Our target is soluble cytochrome b562 from Bowmanella: MCNKWLKQGLCAVLMVSATSALADARPDHYQGQQADSLEQAMTNLVSYNAKLKTVLAKSSLSLEDMAHIHELTYSLENALQRLDVELDSLAATLEEVHIGSEKAQSEQVKSQGQKYLKHAETLLQSGR

Our starting binder is a 112-residue nanobody: EVQLVESGGGLVQAGGSLRLSCVASGISIRGKNLAWYRQPPGNERDWVATIDIWGTTYADSVKGRFTVSRDNAKNTLYLQMNSLEPEDTATYYCWDARRKIWGQGTLVTVSS

The two are predicted to dock like this:
């Protein structure tokens, strides 16, 4: 009953009539920092992990600390979701290279291989 | 279970247009790497086009004539084929490289 809401730290009793409100539709819901690129996602992970580390270093956590941590997790989740999409796309592109190489399809291998290298280089630069 | 189902194939005259659909079930296509391939009669499957988070890419033989797109709300990948030539006659497949899943194919026949 709480599967979807537990990911966002909320639990709700589901009744009838679903409203398809995917990202951040709840009126009082903190949306967190967006990550519109791999570079931004990595930067956000570093920044928000540092904030989370500071709060967790306290000997006890107040209700305000819990609310702050809850907000930080939205920004961290956004960054992780972007990273997941970027890595999935790299893996898929590499599979296209693999398939093309098995069938000696030079055009596919060259096109997808150059795409893979271009975006993989961005990943390596962002991880520095 | 993830499935891809192509449709929209048929007989079309040279110079004509056709739009193929690939409906996905069991997975959202948003942000996914999806591709079109085609298999001419008696030949191997050839790559046609790919769509992913970075855009679209096309085989040289179809550039400027074919356009791949997706409608996330309908969970559907499209291939718009314009200026069709008899050499475009093939069974067209959609492909999800991450899941290694092919659709069943839809036949396109271009008559001269």

The site is mostly helical, running from the target's R82 to H119, with small hydrophobic patches among many charged and polar side chains. Numbering is sequential along each chain, with no antibody scheme. Every structure and binding effect here is computed rather than measured. Each round edits the current lead, and only improvements carry forward.

We begin in the binder's CDR3. If A97->M is made, the binder is predicted to bind the target worse. Neither the start nor this variant docks convincingly, so no contacts explain why.

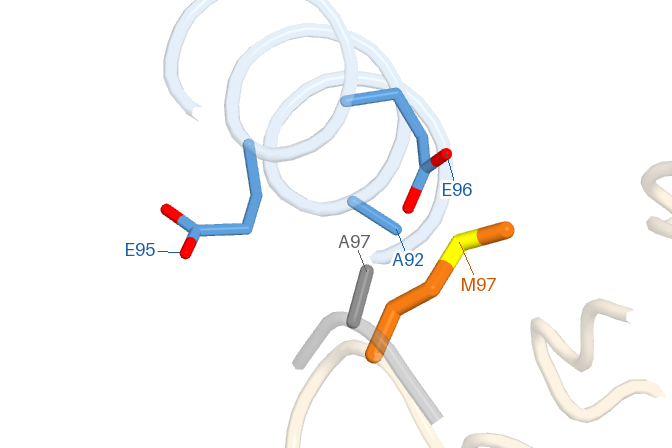
A97->M beside target A92, E95 and E96, with the old side chain gray, the new one orange and the target's residues blue. These views use one predicted model apiece and draw its polar contacts as dashes; a bond that most other predictions lack is treated as absent in the text.

Predicted affinity following A59->V turns out higher, making this the current lead. The binder now takes a definite pose, with V59 in CDR2 resting against the target's E107. Valine's extra carbons may reach the glutamate's nonpolar stem where alanine falls short.

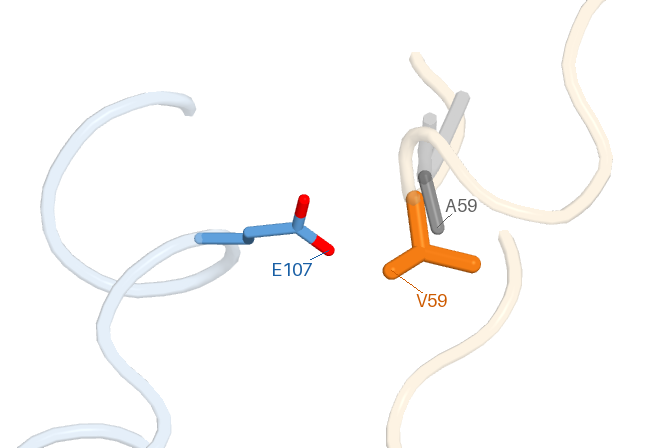
A59->V beside target E107.

From what the model says, N33->R/T50->H/V59->F likely diminishes binding. In the lead, N33 in CDR1 meets target A92, T50 in CDR2 grazes target Q112 and K115, and V59 lies against target E107. With all three enlarged, the pose becomes uncertain. Crowding is plausible, but we cannot say where.

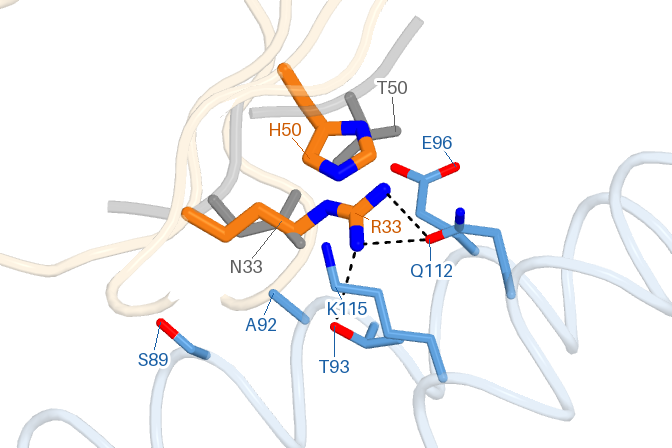
N33->R/T50->H with target S89, A92, T93, E96, Q112 and K115.

Swapping in G31->N/T57->D is expected to leave the nanobody a stronger binder, and we keep both edits. In CDR1, glycine only skims target V85 and S89, whereas asparagine settles against V85. In CDR2, T57 hydrogen-bonds to target Q112 and K115; aspartate keeps the first bond and forms a salt bridge with the lysine. Pairing those charges probably helps, though either edit could supply the gain.

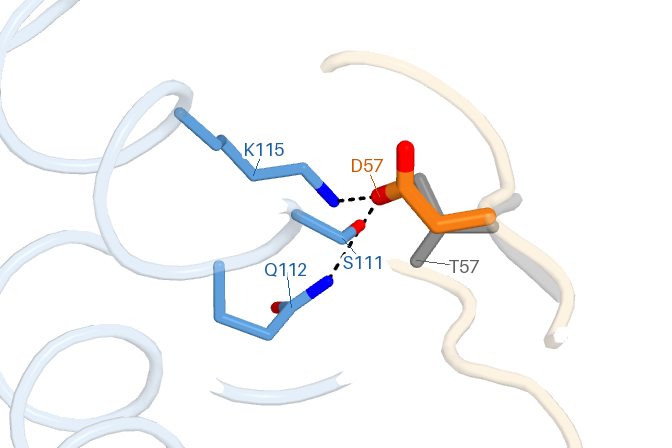
T57->D with target S111, Q112 and K115.

If we make N31->L/W54->F/R98->N, predicted binding is far worse. Beforehand, N31 touches target V85, while R98 in CDR3 salt-bridges to target D88 and lies along A91 and A92. W54 in CDR2 covers target S89, L90, K115 and H119, with hydrogen bonds to E86 and H119. Afterward, no reliable pose remains. Phenylalanine lacks tryptophan's ring NH and some of its surface, making it one suspect among three.

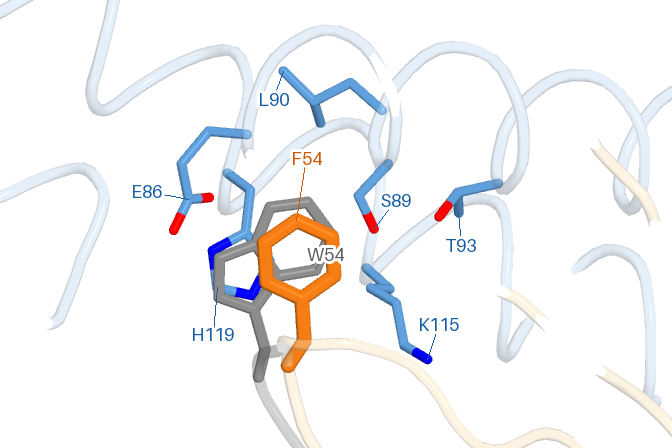
W54->F with target E86, S89, L90, T93, K115 and H119.

Computed affinity following N33->I/T50->I/R98->Y turns out far lower. The lead has N33 on target A92, T50 near target Q112 and K115, and R98 paired with target D88, but the variant cannot be placed with confidence. Three more hydrophobic side chains may suit this largely polar surface poorly.

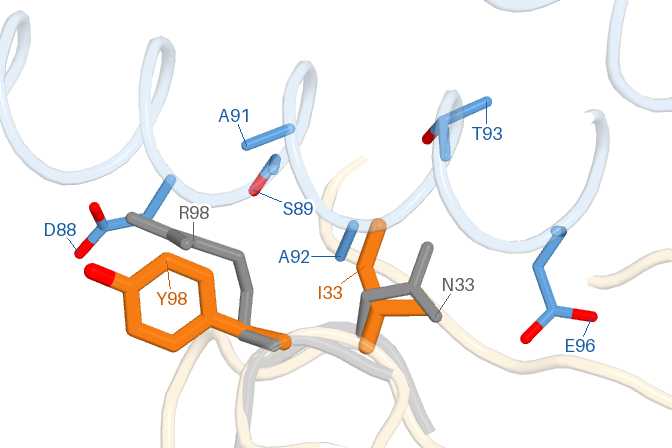
N33->I/R98->Y with target D88, S89, A91, A92, T93 and E96.

The model suggests that N33->V alone likely diminishes binding. Valine keeps the contact with target A92 and adds S89, but the binder's framework Y37 comes away from target E96. That loss may outweigh the extra local packing.

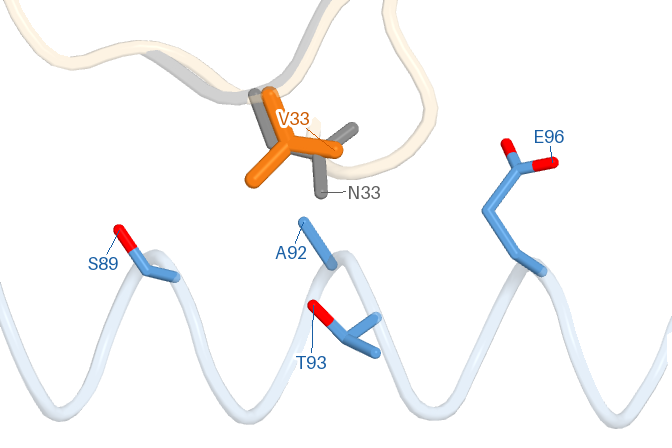
N33->V with target S89, A92, T93 and E96.

Swapping in D57->Y leaves a weaker binder in the prediction. Tyrosine leans on target K115, but the salt bridge and the hydrogen bond to target Q112 both go. A ring against the lysine seems a poor substitute for those polar bonds.

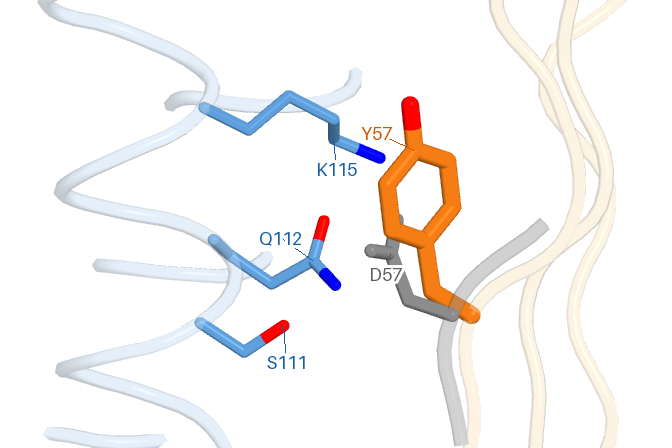
D57->Y with target S111, Q112 and K115.

If N31->Q/R98->N/R99->N is made, the binder is expected to bind better, and this becomes the current lead. Q31 still sits on target V85. N98 gives up the salt bridge to target D88, only brushing it and A92, and position 99 loses its faint touch on D88.

Elsewhere, binder N33 gains a hydrogen bond to target T93, and binder K100 a salt bridge to target E95. The binder's Y37 and W95 lose interactions with target E96, and its A97 with target E95. Removing two arginines may let CDR3 settle differently, though no edit is isolated. Evidently the D88 bridge is dispensable here.

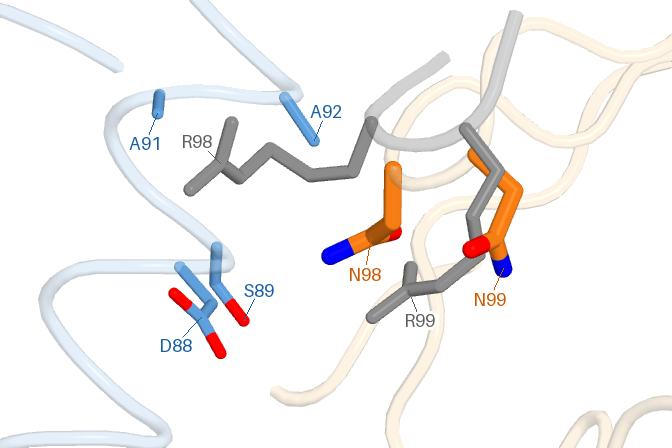
R98->N/R99->N with target D88, S89, A91 and A92.

Modelled affinity following T50->I/D52->Q/N98->D comes out far lower. T50 and N98 make only glancing contacts in the lead, but D52 in CDR2 salt-bridges to target K115. The variant has no dependable pose. Neutralizing D52 could be responsible, as could placing an acid near target D88, or the isoleucine at 50.

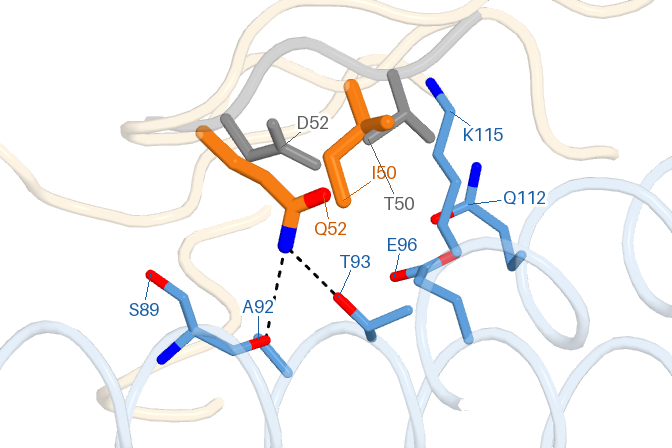
T50->I/D52->Q with target S89, A92, T93, E96, Q112 and K115.

From what the model says, W54->L/D57->W likely weakens binding. Leucine still meets target K115 and H119, but loses tryptophan's hydrogen bonds and its reach to target S89 and L90. W57 rests on K115 without aspartate's polar bonds. Binder D52 also loses its packing on that lysine, and a new hydrogen bond from binder N33 to target S89 apparently cannot compensate.

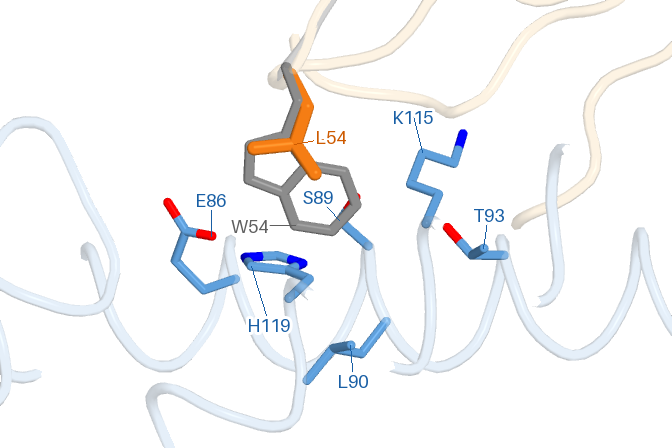
W54->L with target E86, S89, L90, T93, K115 and H119.

Swapping in W54->T is predicted to leave a far weaker binder. Tryptophan's broad, hydrogen-bonded footprint shrinks to a light touch on target K115 and H119, and binder A97 leaves target E96. This round isolates position 54, and threonine looks too short to span the patch the indole covers.

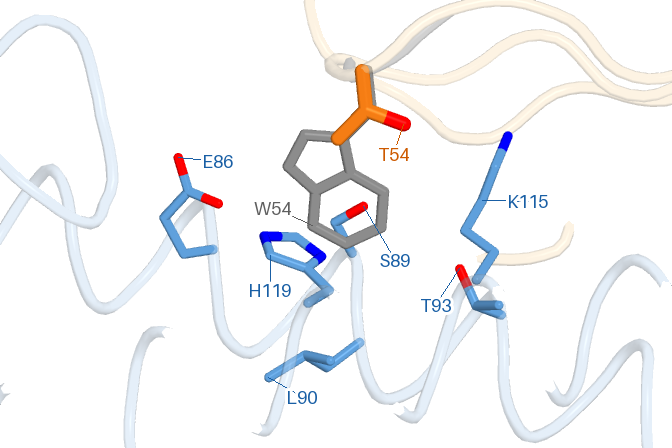
W54->T with target E86, S89, L90, T93, K115 and H119.

If D57->K is made, the binder is computed to bind far worse. The new lysine touches target K115, but the salt bridge and the bond to target Q112 vanish. Binder Y37 and A97 also lose target I99 and E96, respectively. Repulsion between the lysines would explain why this costs more than neutral tyrosine does.

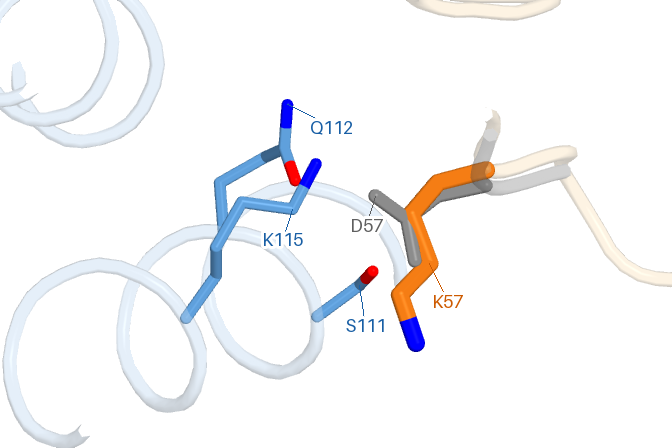
D57->K with target S111, Q112 and K115.

Predicted affinity following N33->T/G55->L turns out much lower. In the current lead, N33 rests on target A92 and hydrogen-bonds to target T93 and the S89 backbone, while G55 in CDR2 just reaches target K115. The variant finds no convincing pose. Threonine may miss those bonds, or leucine may strain the loop.

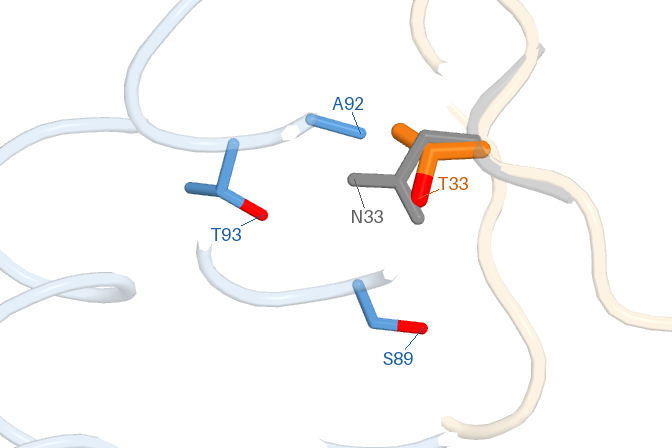
N33->T, laid onto the earlier design's pose, with target S89, A92 and T93.

According to the model, Q31->N/G55->D likely enhances binding, and both edits join the lead. Position 31 stays against target V85, while D55 turns a marginal contact into a salt bridge with target K115, alongside binder D52 and D57. That acidic cluster is a plausible cause, though the edits arrive together. Binder W95 also gains target E95, while W54 loses its hydrogen bond to target H119, and Y37 and A97 part from target I99 and E96.

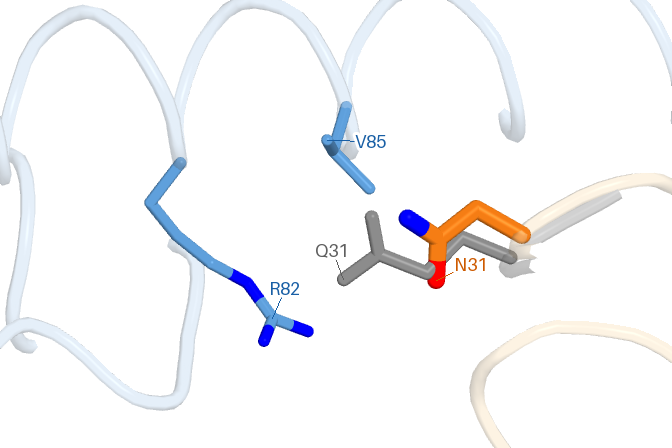
Q31->N with target R82 and V85.

Swapping in N33->V on this lead is expected to leave about as good a binder. Valine trades hydrogen bonds to target T93 and E96 for packing on S89, keeping A92. Binder T50 loses target E96 and binder W95 loses target E95, but framework Y37, R45 and W47 pick up target E96, Q105 and S111, respectively. That compensation may be why an edit that hurts an earlier lead is tolerated here.

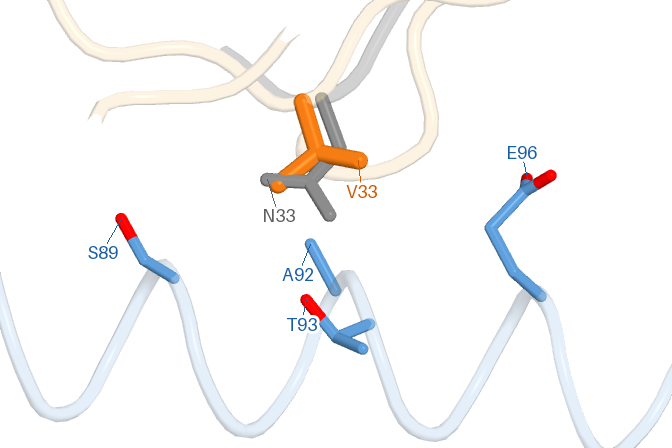
N33->V with target S89, A92, T93 and E96.

If K100->N is made, the binder is predicted to bind about equally well, so the lead stands. Lysine here lies against target E95, while asparagine finds no lasting partner, and binder A97 slips off target A92. These CDR3 contacts appear to contribute little.

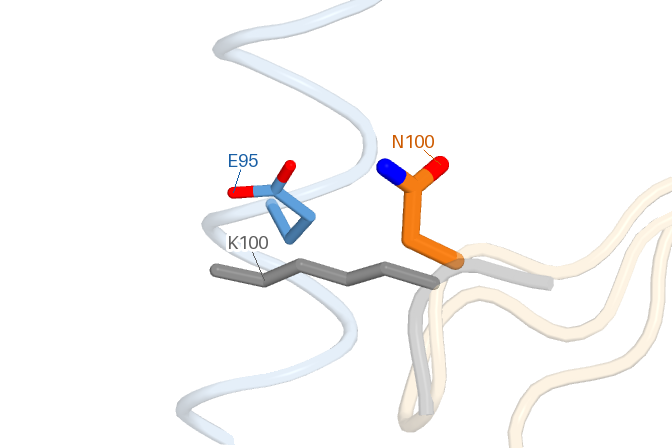
K100->N beside target E95.

The best design overall carries G31->N/G55->D/T57->D/A59->V/R98->N/R99->N. It is predicted to bind far better than the start, with moderate confidence in the interface.

Here is its sequence: EVQLVESGGGLVQAGGSLRLSCVASGISIRNKNLAWYRQPPGNERDWVATIDIWDTDYVDSVKGRFTVSRDNAKNTLYLQMNSLEPEDTATYYCWDANNKIWGQGTLVTVSS

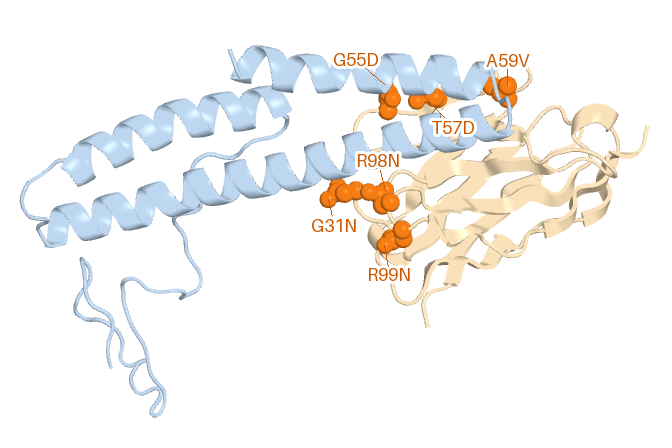
The final complex, with the target pale blue, the binder pale orange and side chains that differ from the start as orange spheres.

So what does this target want? The predictions favor an interface built on CDR2. They favor aspartates at 52, 55 and 57 around target K115, with the clearest evidence at 57, tryptophan at 54 spanning target E86 to H119, and valine at 59 against target E107. Binder N31 and I53 cover target V85, the framework meets target Q105, E107 and Q108, and binder W95 lies over target E95, E96 and I99.

Asparagine is the safer choice at binder position 33, where valine's effect depends on context, and positions 98 to 100 each seem able to do without positive charge. Above all, the predictions argue against shrinking W54 and against putting an aromatic ring or, worse, a positive charge at 57.